The starting design was a 113-residue nanobody (VHH) that sat against a largely helical surface of a dehydrogenase from Spongiibacteraceae, using all three CDR loops and part of its framework. All structures and binding outcomes described here were computed predictions, and none was measured experimentally.

Target sequence: MQSRNEYFYQLFSELQKQCKDKVAGHLGHSEESNEQLLNDLDTLLKQFGQKTDYVDLGGDILQRIISHYPDITPLMHRDLLWFCGGQCLHYLGDEELERYQLIEERYFQAEAANYREIRAQAFGMH

Starting nanobody sequence: QVQLQESGGGLVQPGGSLRLSCAASGTIFSLLLLGWYRQAPGKERELVASIGRRGRAYYAESVEGRFTISRDNVKNTLYLQMNSLKPEDTAMYYCRDLNTQSWGQGTQVTVSS

Folding the sequences together gives this model.
Amino acid sequence: MQSRNEYFYQLFSELQKQCKDKVAGHLGHSEESNEQLLNDLDTLLKQFGQKTDYVDLGGDILQRIISHYPDITPLMHRDLLWFCGGQCLHYLGDEELERYQLIEERYFQAEAANYREIRAQAFGMH
Amino acid sequence: QVQLQESGGGLVQPGGSLRLSCAASGTIFSLLLLGWYRQAPGKERELVASIGRRGRAYYAESVEGRFTISRDNVKNTLYLQMNSLKPEDTAMYYCRDLNTQSWGQGTQVTVSS
Repeated sequence: MQSRNEYFYQLFSELQKQCKDKVAGHLGHSEESNEQLLNDLDTLLKQFGQKTDYVDLGGDILQRIISHYPDITPLMHRDLLWFCGGQCLHYLGDEELERYQLIEERYFQAEAANYREIRAQAFGMH
Repeated sequence: QVQLQESGGGLVQPGGSLRLSCAASGTIFSLLLLGWYRQAPGKERELVASIGRRGRAYYAESVEGRFTISRDNVKNTLYLQMNSLKPEDTAMYYCRDLNTQSWGQGTQVTVSS
């Protein structure tokens, strides 16, 4: 059974891989900006699921990518915007939000919950 | 972090009404997807109603037609209007942010026969 936290940890891990691939040798951004992005991703993954403000850090990372890394933005899984919430919810449409609402309601009610399966059913196996 | 504080519970006779409120602390209340849950003594917490960012509501079958969920994005407040109350509606009522999985402290509703 895949928990909600395990599902989103995997999505952030994939984002980290994409960021590492895309910022290596990049001339479009400052070396300091790239280092901060990668350091913040590493911090997020090390703190994931703990009693820290890692969700707020996640939201800041996503907004920086959207604002400053247009080559990475299309590779970012949109479910991460839902997970981080806050200002990230601005990027989600009403239909997407209805499906996330359904996912979270079903996940709460499920006795042997698998977040990936519930998510797949809500979005029609994207 | 979103903080949620419920109020408006109390003691009421069968057939009576109550209006619950949930105040949310946060700068982006209008983006929240919110719900009311309840837990009767000795039972698991169950969904009562939820409401989307634009006000589309969903209800548990046991309360449909009697309860109305609504939100006021100016006052940053979620409401549950409970009409035609029954003894089986007796429970601790909780506000929940569906995104963060955060809960309020709860407000007690008691319908005494």

Residues were numbered sequentially along each chain, without an antibody numbering scheme. In CDR1, binder Leu31 lay against target Leu89 and His90, while CDR2 formed salt bridges to target Asp94 and Glu98. In CDR3, binder Asn99 engaged target Arg4 and Trp82. Binder Arg96 and the framework residues Tyr37, Arg45 and Trp103 gathered around target Phe108.

The first variant combined Leu33Val in CDR1 with Tyr58Asn in CDR2 and ranked better than the starting design. The shorter valine kept the leucine's contacts with target Trp82 and Gln101 but no longer reached Leu97. Binder Tyr58 had made no consistent contact, whereas Asn58 rested against target Glu105 and hydrogen-bonded to it. An amide donor suits a carboxylate, although the gain could not be assigned to either mutation alone. Both were carried into the working design, the best so far and the parent of each new variant.

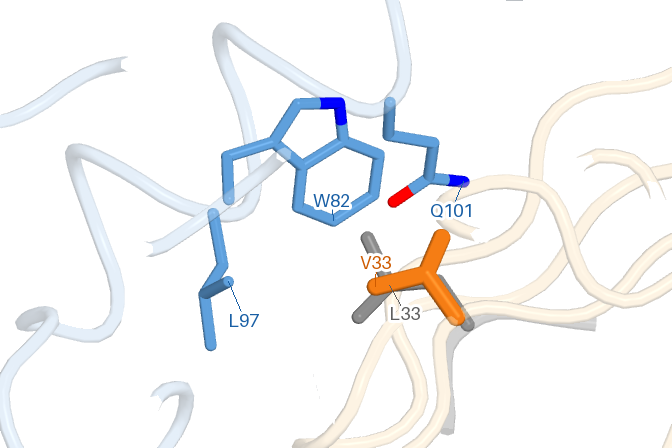
Leu33Val is shown with target Trp82, Leu97 and Gln101, with the old side chain in gray, the new one in orange and target residues in blue. These views use one predicted model apiece and draw its polar contacts as dashes; a bond that most other predictions lack is treated as absent in the text.

With Arg56Tyr in CDR2, predicted affinity was higher. Tyrosine gave up the salt bridge to target Glu98 but still lay against that residue and kept the backbone hydrogen bond to target Gln101. Binder Leu98 also gained contact with target Gln101. Covering this surface therefore seemed to matter more than pairing with its charge, and the mutation was kept.

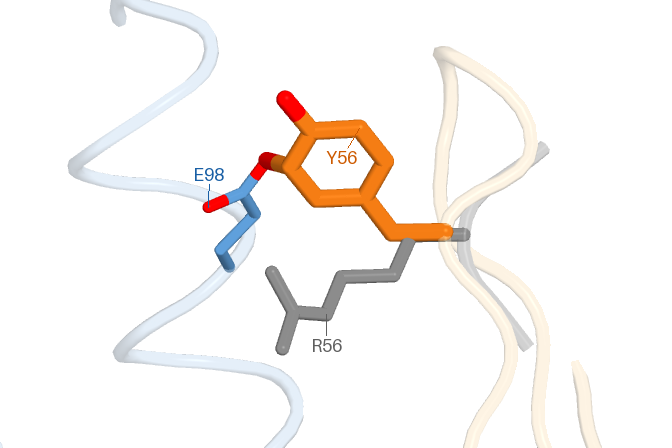
Arg56Tyr is shown beside target Glu98.

Leu31Thr in CDR1 together with Leu98Ile in CDR3 ranked far worse than the working design. Binder Leu31 had contacted target Leu89 and His90, and binder Leu98 had contacted target Gln101 and Glu104, but the variant could not be placed reliably on the target. Both new side chains branch close to the backbone and may have fitted poorly, though their effects were not separated. Neither was kept.

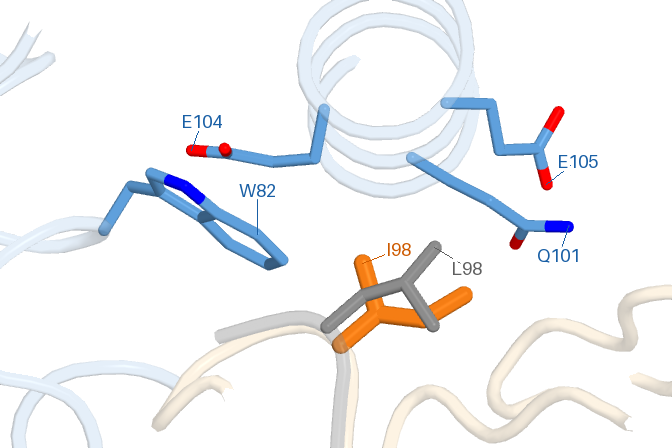
Leu98Ile is shown with target Trp82, Gln101, Glu104 and Glu105.

The CDR3 mutation Asn99Leu was predicted to be strongly deleterious. Asparagine had leaned on target Trp82 and hydrogen-bonded to its backbone, while its own backbone bonded to target Arg4. With leucine, no dependable binding geometry emerged. Leucine is similar in size but has no side-chain hydrogen-bond donor, which suggested that shape alone was insufficient here. Asn99 was retained.

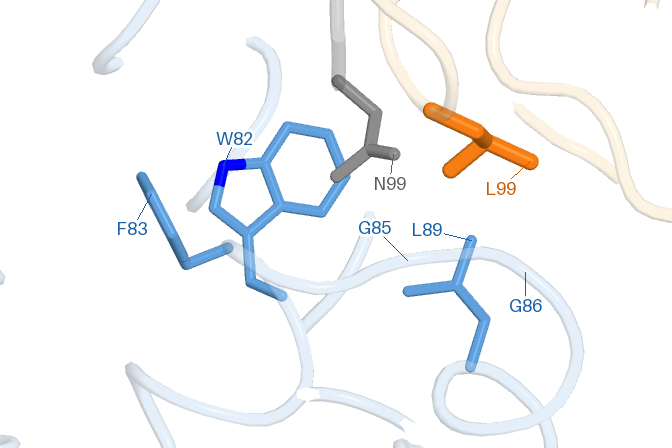
Asn99Leu is shown with target Trp82, Phe83, Gly85, Gly86 and Leu89.

Pairing Arg53Ile in CDR2 with Leu98Arg in CDR3 made predicted binding much weaker. Binder Arg53 had hydrogen-bonded to the backbone of target Leu89 and Leu92, formed a salt bridge with Asp94 and lain along Leu97. Isoleucine could supply none of those polar interactions, and Arg98 put a long, charged chain where leucine had met target Gln101 and Glu104. Either change could have been responsible, and the variant's placement was too uncertain to tell. Both were dropped.

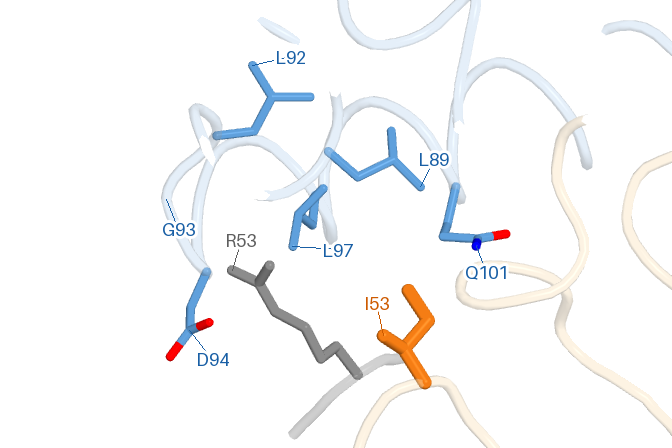
Arg53Ile is shown with target Leu89, Leu92, Gly93, Asp94, Leu97 and Gln101.

Asn99Gln was predicted to be neutral. Glutamine preserved the interactions with target Arg4 and Trp82, added a hydrogen bond to the backbone of target Phe83 and reached Gly85. Elsewhere, binder Gln101 lost its hydrogen bond to target Glu104, perhaps offsetting those gains. The site apparently accepted a longer amide, but the working design kept asparagine.

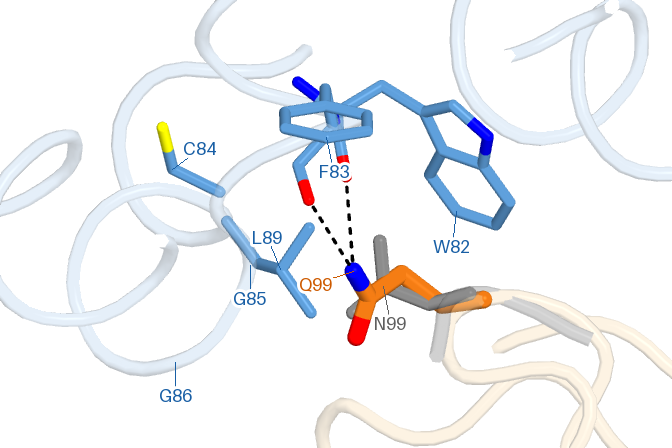
Asn99Gln is shown with target Trp82, Phe83, Cys84, Gly85, Gly86 and Leu89.

The CDR3 variant Arg96Asn ranked worse and was set aside. Arginine had rested against target Phe108, whereas asparagine found no lasting partner, and binder Gln101 lost contact with target Arg4. The long chain and flat, cationic tip of arginine suit an aromatic ring, and asparagine was probably too short to substitute.

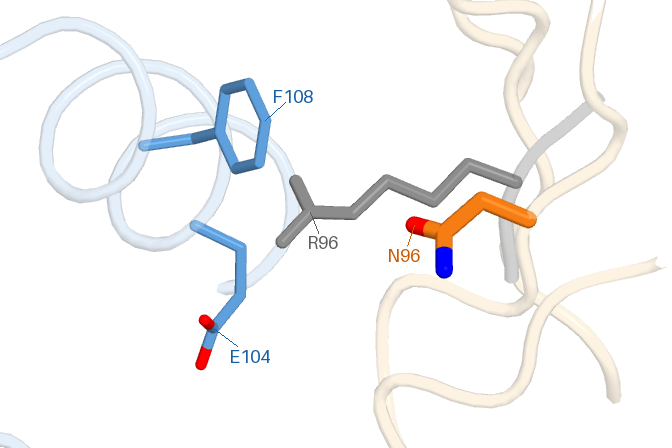
Arg96Asn is shown with target Glu104 and Phe108.

For Arg96Ser, predicted affinity was also lower. Serine lost the contact with target Phe108 with no accompanying loss elsewhere, which supported the inference that this contact mattered in itself. Arg96 stayed.

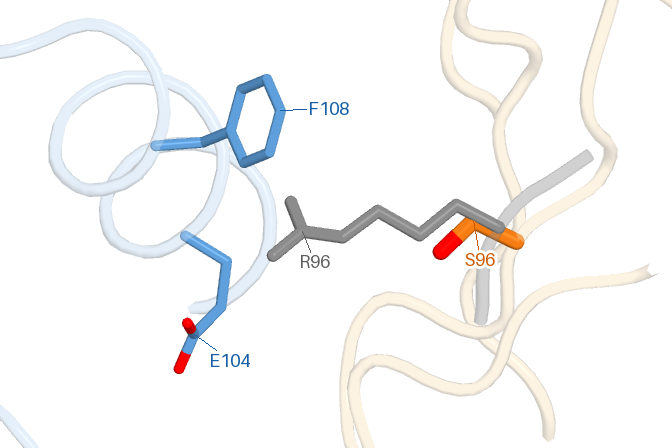
Arg96Ser is shown with target Glu104 and Phe108.

Ile28Tyr in CDR1 was predicted to be tolerated, ranking about level with the working design. Isoleucine had only grazed target Gln87 and His90, while tyrosine settled against target Gly86 and Gln87 and hydrogen-bonded to the latter. However, binder Ser50 no longer packed against target Glu105, nor binder Leu98 against target Gln101. The larger ring seemed to trade one set of contacts for another and was not adopted.

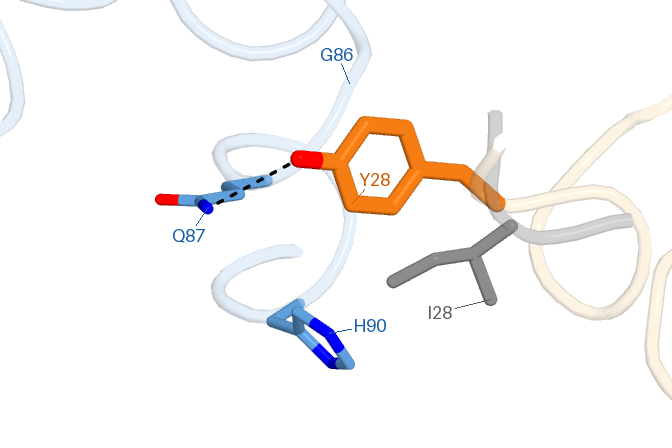
Ile28Tyr is shown with target Gly86, Gln87 and His90.

Tyr56Gly in CDR2 weakened predicted binding. The packing against target Glu98 and the backbone hydrogen bond to target Gln101 both disappeared, leaving only a glancing contact with the latter. A substantial side chain may have both covered the target and steadied the loop, so Tyr56 remained.

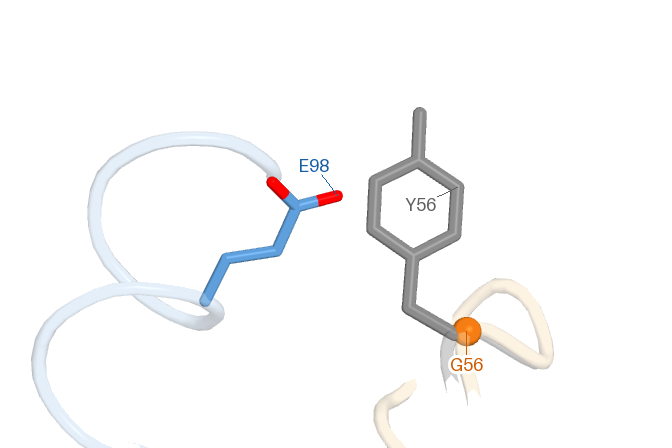
Tyr56Gly is shown beside target Glu98.

Arg54Gly, in the same loop, was predicted to be beneficial. Arginine had lain against target Asp94 and formed a salt bridge with it, whereas glycine scarcely reached it, and binder Ser50 lost its packing against target Glu105. These losses did not explain the improvement. Greater backbone freedom or less charge crowding beside binder Arg53 were possible reasons. Gly54 entered the working design.

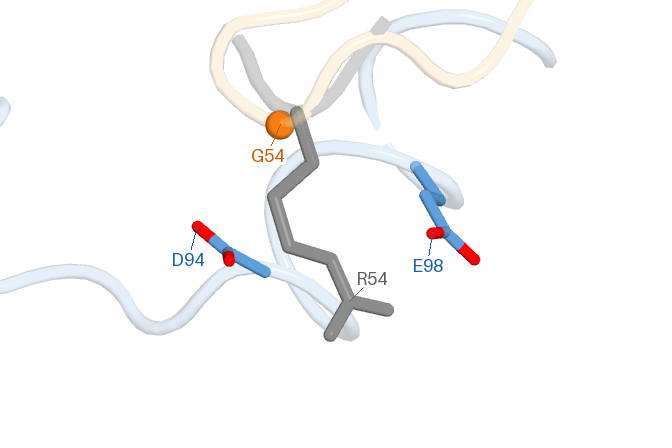
Arg54Gly is shown with target Asp94 and Glu98.

A variant carrying Leu31Phe and Arg96Lys ranked worse than this updated design and was discarded. Phenylalanine met target Leu89 and His90 as leucine had, but lysine made only marginal contact with target Phe108. Positive charge alone thus appeared unable to preserve the arginine's packing, although the pair did not reveal what each mutation cost.

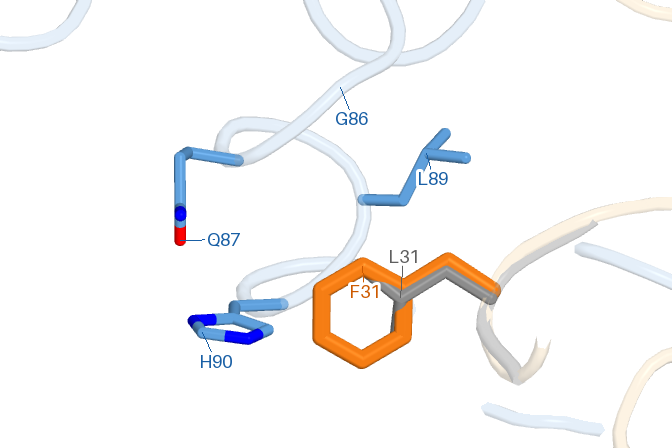
Leu31Phe, from the paired variant, is shown with target Gly86, Gln87, Leu89 and His90.

On its own, Leu31Phe was predicted to be deleterious. Its partners were still target Leu89 and His90, so the contacts offered no explanation, though the rigid ring may have fitted less well than leucine. This mutation could therefore have accounted for some or all of the preceding decline. Leu31 was retained.

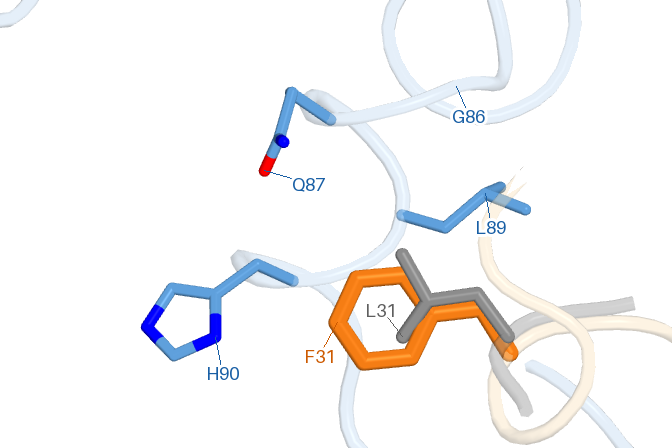
The single mutation Leu31Phe is shown with target Gly86, Gln87, Leu89 and His90.

With Arg96Thr, predicted affinity was much lower, and the working design was unchanged. Threonine did not engage target Phe108, and binder Gln101 lost its contact with target Arg4. Insufficient reach again seemed likely, but the same losses had accompanied asparagine and so did not explain the larger penalty.

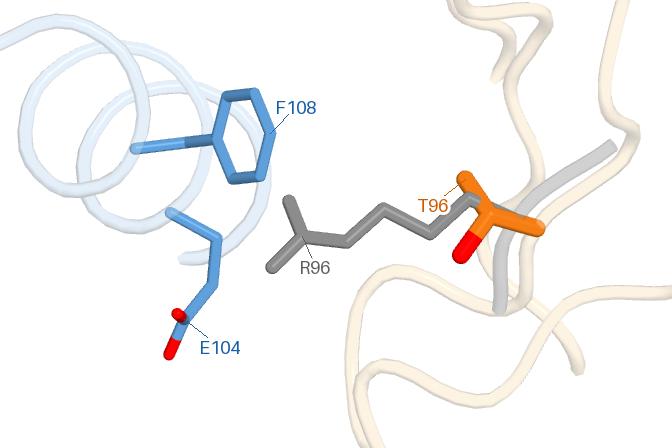
Arg96Thr is shown with target Glu104 and Phe108.

The combination of Leu31Asn and Leu98Phe was predicted to be severely damaging. Binder Asn31 kept contact with target Leu89 but lost His90. Binder Phe98 added target Trp82 and Glu105 to the leucine's partners, while binder Tyr56 lost its backbone hydrogen bond to target Gln101. Reduced nonpolar contact at binder position 31, crowding at position 98, or both may have outweighed the wider footprint. Neither mutation was carried forward.

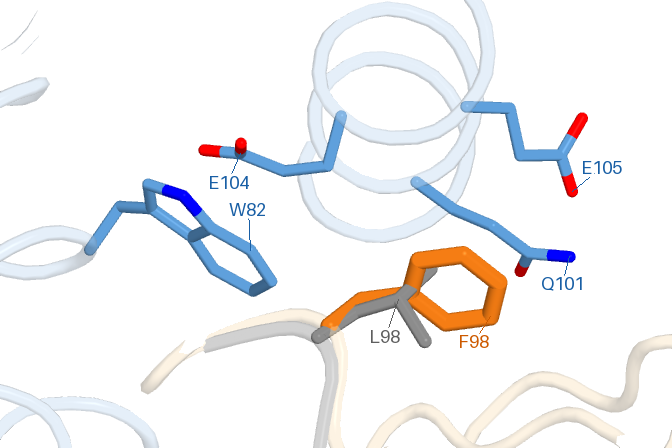
Leu98Phe is shown with target Trp82, Gln101, Glu104 and Glu105.

Asn99Asp ranked far worse and was not kept. Where asparagine had held target Arg4 and Trp82, the variant had no reliably predicted position. Aspartate has nearly the same shape but replaces the amide donor with a charged acceptor, a poor partner for backbone carbonyls. Together with the leucine and glutamine results, this pointed to a need for a side-chain hydrogen-bond donor.

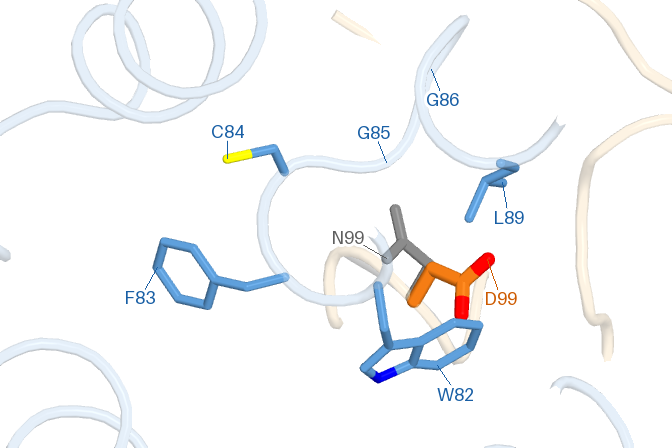
Asn99Asp, overlaid on the earlier design's pose, is shown with target Trp82, Phe83, Cys84, Gly85, Gly86 and Leu89.

The best design overall carried Leu33Val, Arg54Gly, Arg56Tyr and Tyr58Asn. It ranked far better than the starting nanobody, and its interface was predicted with confidence.

Final sequence: QVQLQESGGGLVQPGGSLRLSCAASGTIFSLLVLGWYRQAPGKERELVASIGRGGYANYAESVEGRFTISRDNVKNTLYLQMNSLKPEDTAMYYCRDLNTQSWGQGTQVTVSS

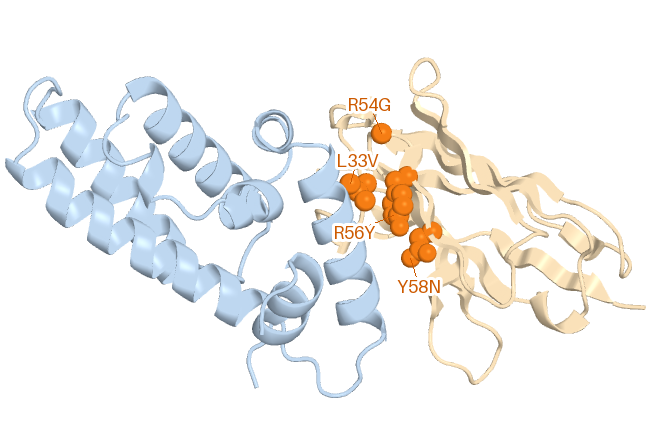
The whole final complex is shown with the target in pale blue, the binder in pale orange and the side chains that differ from the start as orange spheres.

Taken together, the predictions favored a neutral amide at binder position 99, donating to the target backbone at Trp82, and arginine at position 96, joining framework Tyr37, Arg45 and Trp103 around target Phe108. They favored leucine over phenylalanine at binder position 31, against target Leu89 and His90. Binder Leu98 and the extensively bonded Arg53 also appeared worth preserving, although both were changed only in double mutants. Facing the target's acidic stretch from Asp94 to Glu105, the preferred binder had glycine at 54, tyrosine at 56 and, tested jointly, valine at 33 and asparagine at 58, with Ser50 hydrogen-bonding to target Gln101 and Glu105. The predictions disfavored leucine or aspartate at binder position 99, short side chains at 96 and glycine at 56. They also argued against pursuing contacts or opposite charges for their own sake, since larger footprints did not reliably help and two arginines that formed salt bridges were replaced with a gain in predicted binding.